# Designing a minibinder for a Polaribacter TerB family protein

The target is a TerB family tellurite resistance protein from Polaribacter.

Target sequence: MAILDIYTTGLQKQAVGHFANIVKLAKSDYKITEEENSFIEKMAIKLNIGLTTKNLVLKNPYLFPIQPPVHYEDRITRLYNLAKMIIADGKVALEEKKLLRKLAIGIGFPLGKAKRVCKKALKMVKQNKSLEDFIFEIKRVNRS

Starting binder: SDDEEEEEARAVMRLIRKMARKWERHVRRNPGDEEAQRRLRAIIIDLLLFIYSLYGGNRPIRRLIIRVLLYV

Folding the sequences together gives this model.
Amino acid sequence: MAILDIYTTGLQKQAVGHFANIVKLAKSDYKITEEENSFIEKMAIKLNIGLTTKNLVLKNPYLFPIQPPVHYEDRITRLYNLAKMIIADGKVALEEKKLLRKLAIGIGFPLGKAKRVCKKALKMVKQNKSLEDFIFEIKRVNRS
Amino acid sequence: SDDEEEEEARAVMRLIRKMARKWERHVRRNPGDEEAQRRLRAIIIDLLLFIYSLYGGNRPIRRLIIRVLLYV
């Protein structure tokens, strides 16, 4: 399998996993209605979900794997993206710092490291550090 | 406490609104870059689904997540 095929397959798997989770969200929050169906159809188009895949997911959304186990670097990447979203408007309120700590615990960082990890995360994204540098430094903070 | 839960919910909703504003700025600044738009959309959807997994029991948060999913 060529490197390009792997990359393309990875993007398709993520989109199908996202779509399956969106379908689960719609089914748990709404009865089958025109609004629910319209929402699902719009999301399938946005995620470029083919008709065959869409029908399979709609029939049994719970049978589609939510992505394989979230690897440690994927957890750190989620933290990076959360931190970037928090600083998007320039200022970070106290309640947003508290929220990031709770989100970091939800991602899987240890309770005893969450405050330090989040302070480093916010500092690095404010400094426009690359994701690669961010992963390296967060691993170091979490190990100590 | 109930006050801390309300403050947390407001902070979650502020974060979700920041994601929508970041999307708006990105599309405005990069109108023809479909690949960059798809990558940011995937990031935002991942974060919204993660937030849903933690806060989906809060109806205002859940409704805002759905609205932003449609928006991006």

All structures and outcomes here are computed predictions, and no binding has been measured.

## Mutant 1

Here asparagine in place of the binder's Ile45 is examined. Predicted binding is essentially unaffected. Ile45, in helix 2, rests against target His18, whereas the polar asparagine only grazes target Lys46. Nearby, binder Leu49 and Tyr52 trade some contacts for others, which may compensate. The starting design remains the running best.

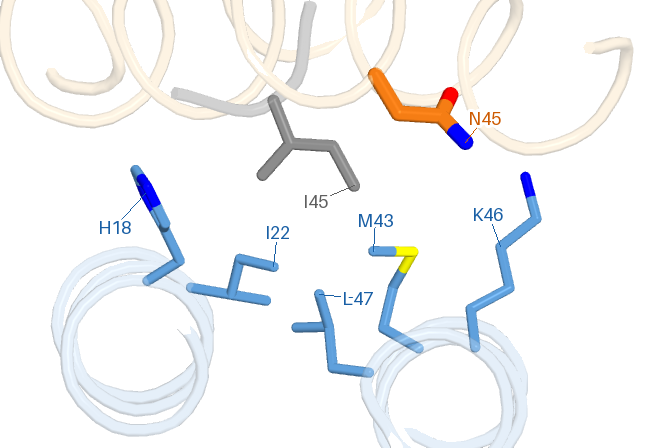
Asparagine (orange) in place of Ile45 (gray), with target residues in blue, including His18 and Lys46. Dashes in these pictures mark polar contacts in a single prediction; the text counts only contacts that most of the models share.

## Mutant 2

With arginine in place of Leu54 and leucine in place of Tyr71, affinity is predicted to increase. In helix 2, Leu54 scarcely reaches target Leu103, while the longer arginine lies against target Gly106. Position 71, in helix 3, only brushes target Lys46 with either side chain. Neither substitution can be credited alone, and both are carried forward.

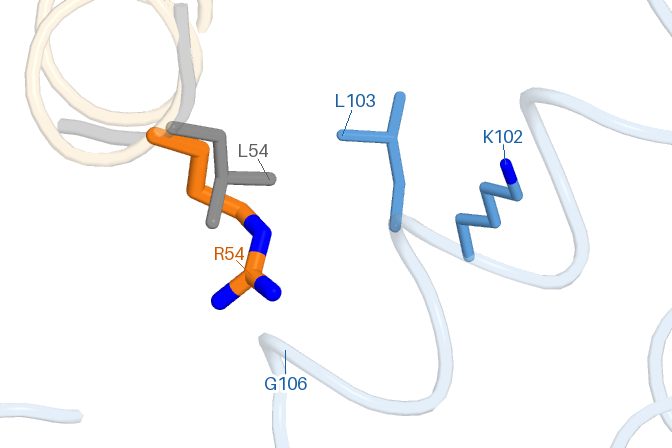
Arginine in place of Leu54, with target Lys102, Leu103 and Gly106.

## Mutant 3

As a result of isoleucine in place of Ala42, computed affinity increases greatly. This helix 2 alanine lightly touches target Leu11, Gln14 and His18, and the isoleucine just grazes Leu11. Elsewhere, binder Arg25 gains a salt bridge to target Asp89, while binder Arg62 loses one to target Asp29. A larger hydrophobic group may suit the surface near Leu11, but the contacts do not explain so large a gain. Ile42 is kept.

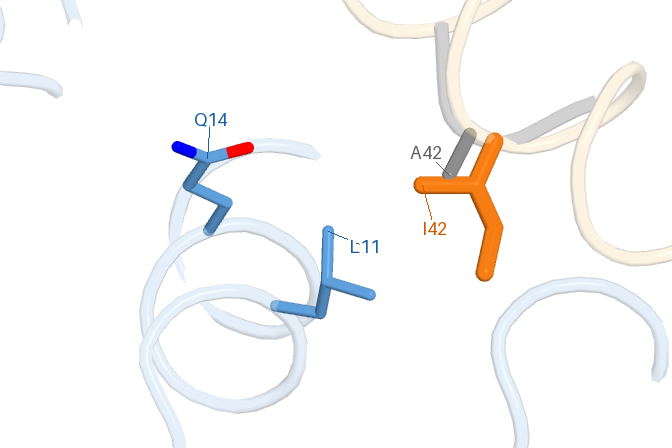
Isoleucine in place of Ala42, with target Leu11 and Gln14.

## Mutant 4

Benchmarked against the running best, the mutant with isoleucine in place of Tyr52 and tyrosine in place of Leu71 ranks lower for predicted binding. Position 52, in helix 2, still meets target Leu25, and position 71 still skims target Lys46, although binder Arg54 loses its packing against target Gly106. A preference for Leu71 would fit both this result and mutant 2, but neither isolates it. Both substitutions are dropped.

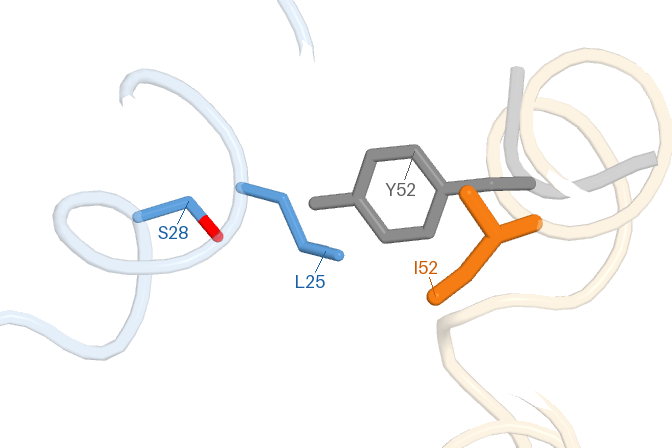
Isoleucine in place of Tyr52, with target Leu25 and Ser28.

## Mutant 5

Leucine in place of Val12, together with tryptophan in place of Arg41, appears to impair modelled binding severely. Val12 in helix 1 sits against target Leu99, and Arg41 in helix 2 lies at the edge of target Lys46. The mutant cannot be placed reliably on the target, so its contacts are unknown. Crowding by either larger side chain is one possible cause. Neither is kept.

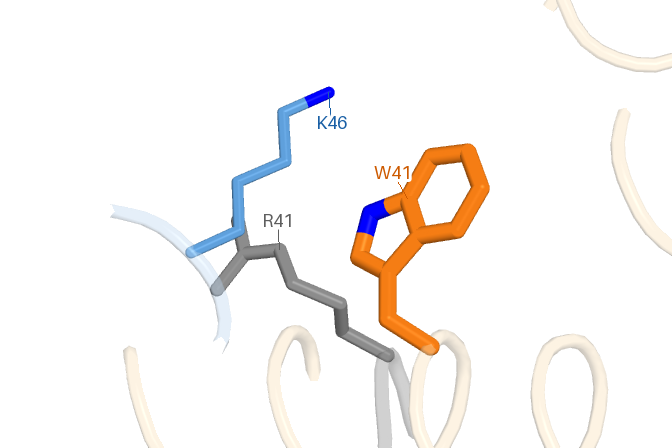
Tryptophan in place of Arg41, with target Lys46, the mutant being overlaid on the earlier design's pose.

## Mutant 6

Here alanine in place of Glu7 is examined. Predicted binding is greatly diminished. Glu7, in helix 1, lies against target Glu95 despite their like charges. Alanine removes the apparent repulsion but also most of the contact, which suggests that the packing is worth more than the charge costs. Glu7 stays.

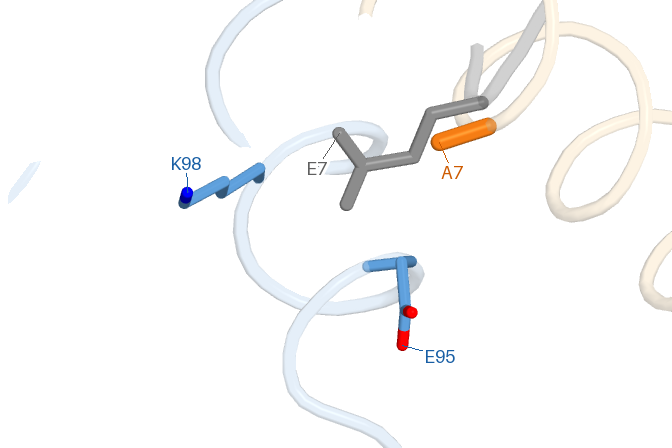
Alanine in place of Glu7, with target Glu95 and Lys98.

## Mutant 7

With aspartate in place of Glu34, affinity is expected to decrease. Neither residue makes a lasting contact with the target, so the interface offers no explanation. Aspartate generally suits helices less well than glutamate and may destabilize helix 2. The running best is unchanged.

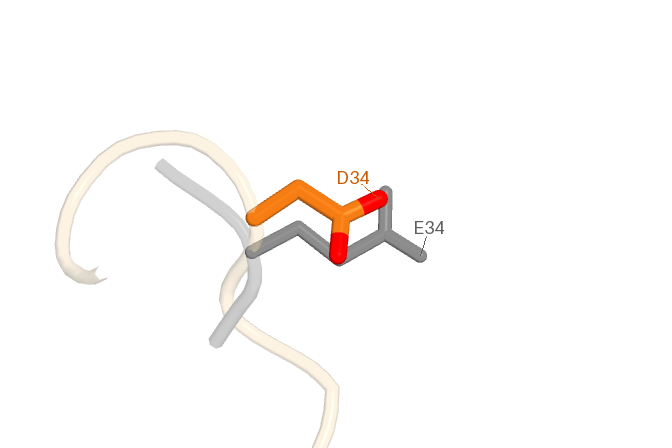
Aspartate in place of Glu34, with no target residue near enough to draw.

## Mutant 8

As a result of glycine in place of Asp46, predicted affinity increases. This helix 2 position gives up a salt bridge to target Arg78, leaving only a glancing contact with target His18. Among other shifts, however, binder Ile42 now settles against target Leu11, binder Arg38 hydrogen bonds to target Gln12, and binder Lys18 replaces Arg25 in a salt bridge to target Asp89. Removing the side chain may let the helix seat more favorably. Gly46 is carried forward.

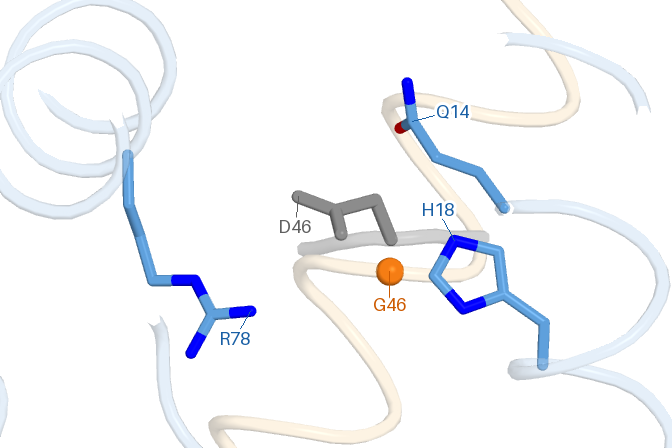
Glycine in place of Asp46, with target Gln14, His18 and Arg78.

## Mutant 9

Benchmarked against the running best, the mutant with alanine in place of Lys22 and aspartate in place of Gly46 ranks about equally for predicted binding. In helix 1, alanine loses most of the lysine's contact with target Met85. Aspartate regains the bridge to target Arg78 and presses on target His18, while binder Arg38 and Ile42 lose hydrogen bonds to the target. Since Gly46 outranks Asp46 in mutant 8, the alanine may offset a loss. Neither substitution is adopted.

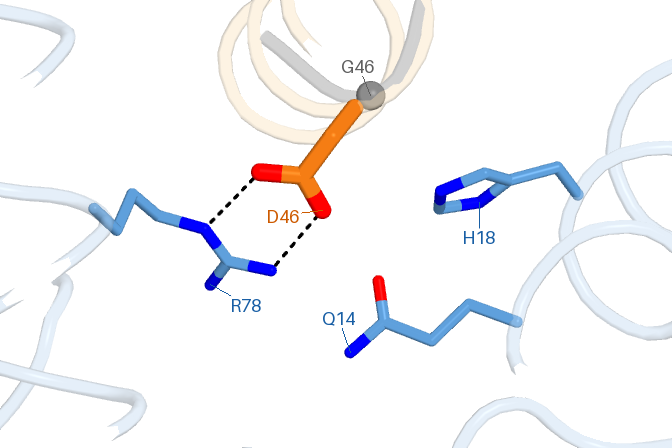
Aspartate in place of Gly46, with target Gln14, His18 and Arg78.

## Mutant 10

Phenylalanine in place of His26, combined with aspartate in place of Gly46, appears to impair computed binding greatly. Aspartate again pairs with target Arg78, and the hydrogen bonds from binder Arg38 to target Gln12 and from the Ile42 backbone to target His18 again disappear. Position 26, in helix 1, has no consistent target contact before or after, so any contribution from phenylalanine is probably indirect. Both are discarded.

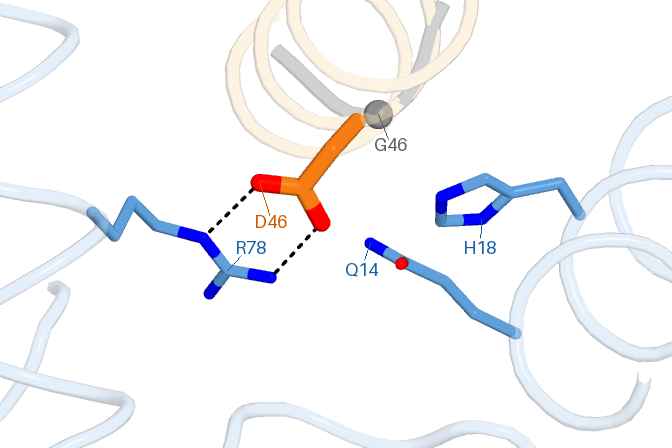
Aspartate in place of Gly46, shown beside target Gln14, His18 and Arg78.

## Mutant 11

Here alanine in place of Glu7 and phenylalanine in place of His26 are examined. Predicted binding is diminished. Alanine again gives up most of the packing against target Glu95, and phenylalanine finds no steady partner. The drop is milder than in mutant 6 or 10, both of which carry Asp46, so these effects may depend on the rest of the binder. The running best stands.

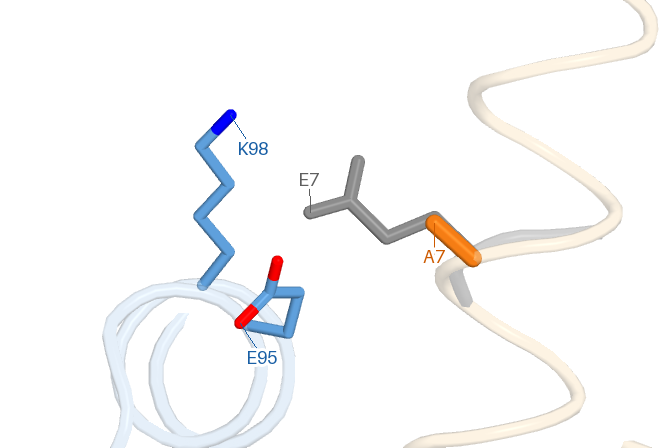
Alanine in place of Glu7, shown beside target Glu95 and Lys98.

## Mutant 12

With leucine in place of Lys22 and asparagine in place of the binder's Leu47, affinity is predicted to decrease sharply. Leu22 keeps the contact with target Met85 and adds target Ala88. In helix 2, Leu47 spans target Asn81, Leu82 and Met85, whereas asparagine retains only Leu82. A polar amide on this largely hydrophobic patch is the likelier cause, though it is not tested alone. Neither substitution is kept.

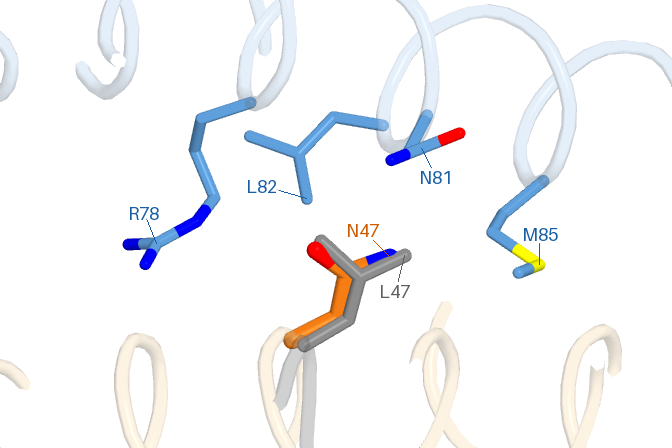
Asparagine in place of binder Leu47, with target Arg78, Asn81, Leu82 and Met85.

## Mutant 13

As a result of arginine in place of Lys18, modelled affinity decreases. This helix 1 lysine hydrogen bonds to the backbone of target Ile86 and Lys91 and forms salt bridges with target Asp89 and Glu96. Arginine keeps the Ile86 and Glu96 interactions but loses the others. Its broad guanidinium group carries the same charge, yet seems to fit this site less well than a compact ammonium group. Lys18 stays.

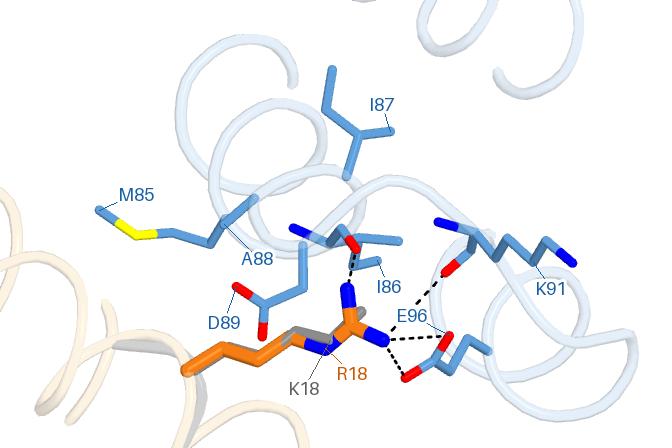
Arginine in place of Lys18, with target residues including Ile86, Asp89, Lys91 and Glu96.

## Mutant 14

Benchmarked against the running best, the mutant with glutamate in place of Ile44 and lysine in place of Arg54 ranks far lower for predicted binding. In helix 2, Ile44 rests on target Met85, and Arg54 now only skims target Lys102, Leu103 and Gly106. Neither replacement holds a contact, and the binder sits differently on the target. Putting a charge at the hydrophobic Met85 contact is a plausible cause, but the two effects cannot be separated. Both are dropped.

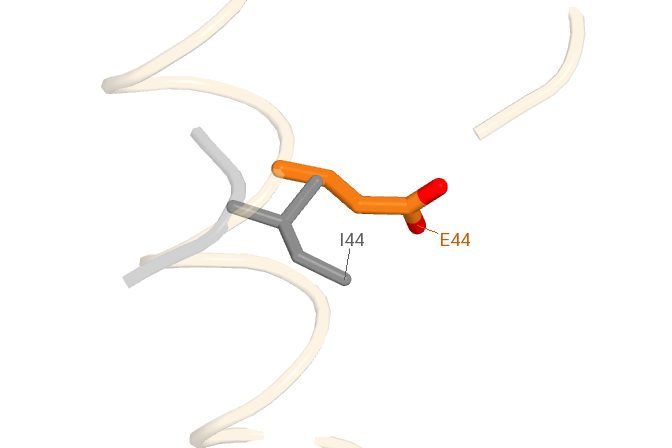
Glutamate in place of Ile44, with the old binder overlaid on the new pose and no target residue near enough to draw.

## Mutant 15

Histidine in place of Asn58 appears to impair predicted binding. This loop position has no persistent target contact with either residue, so the contacts leave the result unexplained. Asparagine readily adopts turn conformations and may better support the connection between helices 2 and 3. Asn58 is retained.

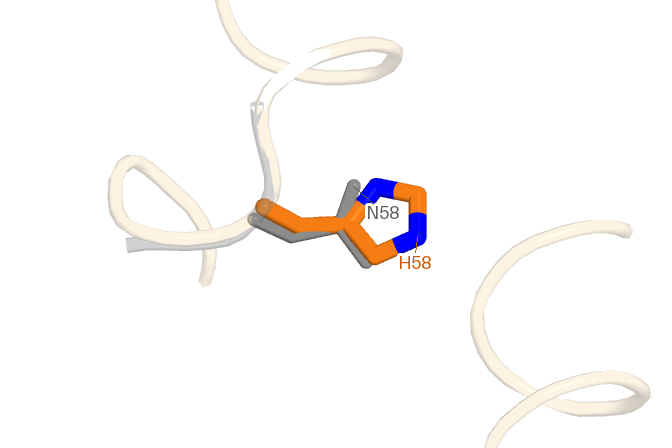
Histidine in place of Asn58, with no target residue near enough to draw.

## Mutant 16

Here asparagine in place of Arg14 and glutamate in place of Leu49 are examined. Predicted binding is greatly diminished. Arg14, in helix 1, forms salt bridges with target Glu95 and Glu96, while Leu49, in helix 2, lies against target His18 and Ile22. No dependable model of the mutant complex emerges. Losing the positive charge, adding a carboxylate to a hydrophobic contact, or both could be responsible. Neither substitution is kept.

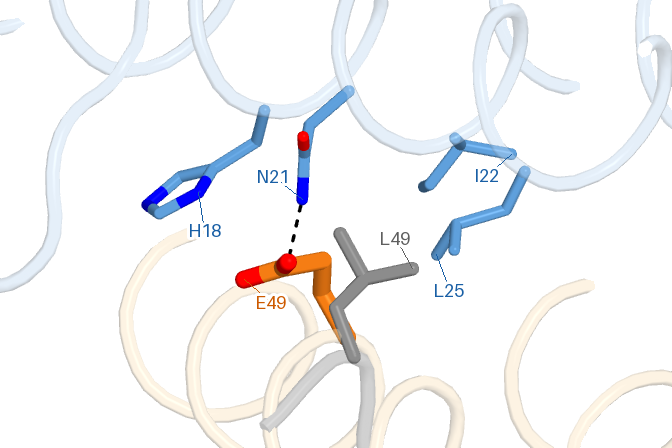
Glutamate in place of Leu49, with target His18, Asn21, Ile22 and Leu25.

## The final design

The overall best is mutant 8, which differs from the start by Ile42, Gly46, Arg54 and Leu71. Its predicted binding is far better than that of the starting design, and its interface is modelled with confidence.

Final sequence: SDDEEEEEARAVMRLIRKMARKWERHVRRNPGDEEAQRRLRIIIIGLLLFIYSRYGGNRPIRRLIIRVLLLV

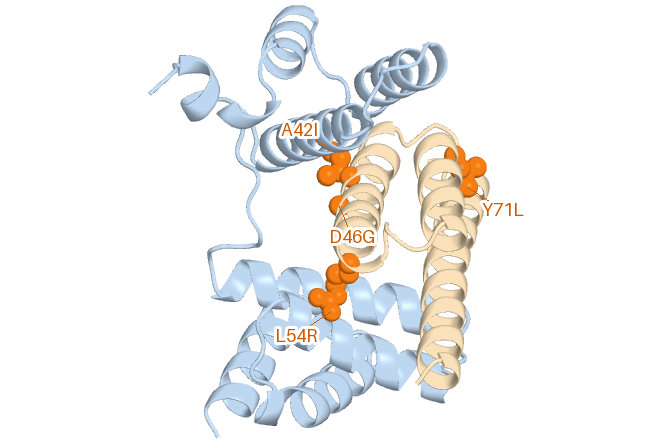
The whole final complex, with the target pale blue, the binder pale orange and the side chains that differ from the start as orange spheres.

## What this target wants from a binder

On binder helix 1, the predictions favor positive side chains facing the target's acidic Asp89, Glu95 and Glu96. Arg14, Lys18 and Arg21 fill this role, with lysine preferred to arginine at position 18. Binder Glu7 is favored over alanine despite its acidic neighbor.

Hydrophobic side chains carry much of the remaining modelled interface, although many are not tested individually. Binder Leu15, Met19, Ile44 and Leu47 surround target Met85, and binder Ala11, Val12 and Tyr55 cover target Leu99. Binder Phe50 meets target Leu103 and Ile107, binder Leu49 and Tyr52 meet target Ile22 and Leu25, and binder Leu69 and Leu70 meet target Phe39. Near target Leu11 and His18, the predictions favor isoleucine over alanine at binder position 42 and glycine over aspartate at 46, even at the cost of a salt bridge. Arg54 and Leu71 are supported only as a pair.

The paired substitutions argue, less certainly, against polar or charged groups at binder positions 44, 47 and 49, extra bulk at 12 and 41, phenylalanine at 26, and loss of the charge at 14. The predictions also favor keeping binder Glu34 and Asn58, although neither steadily touches the target.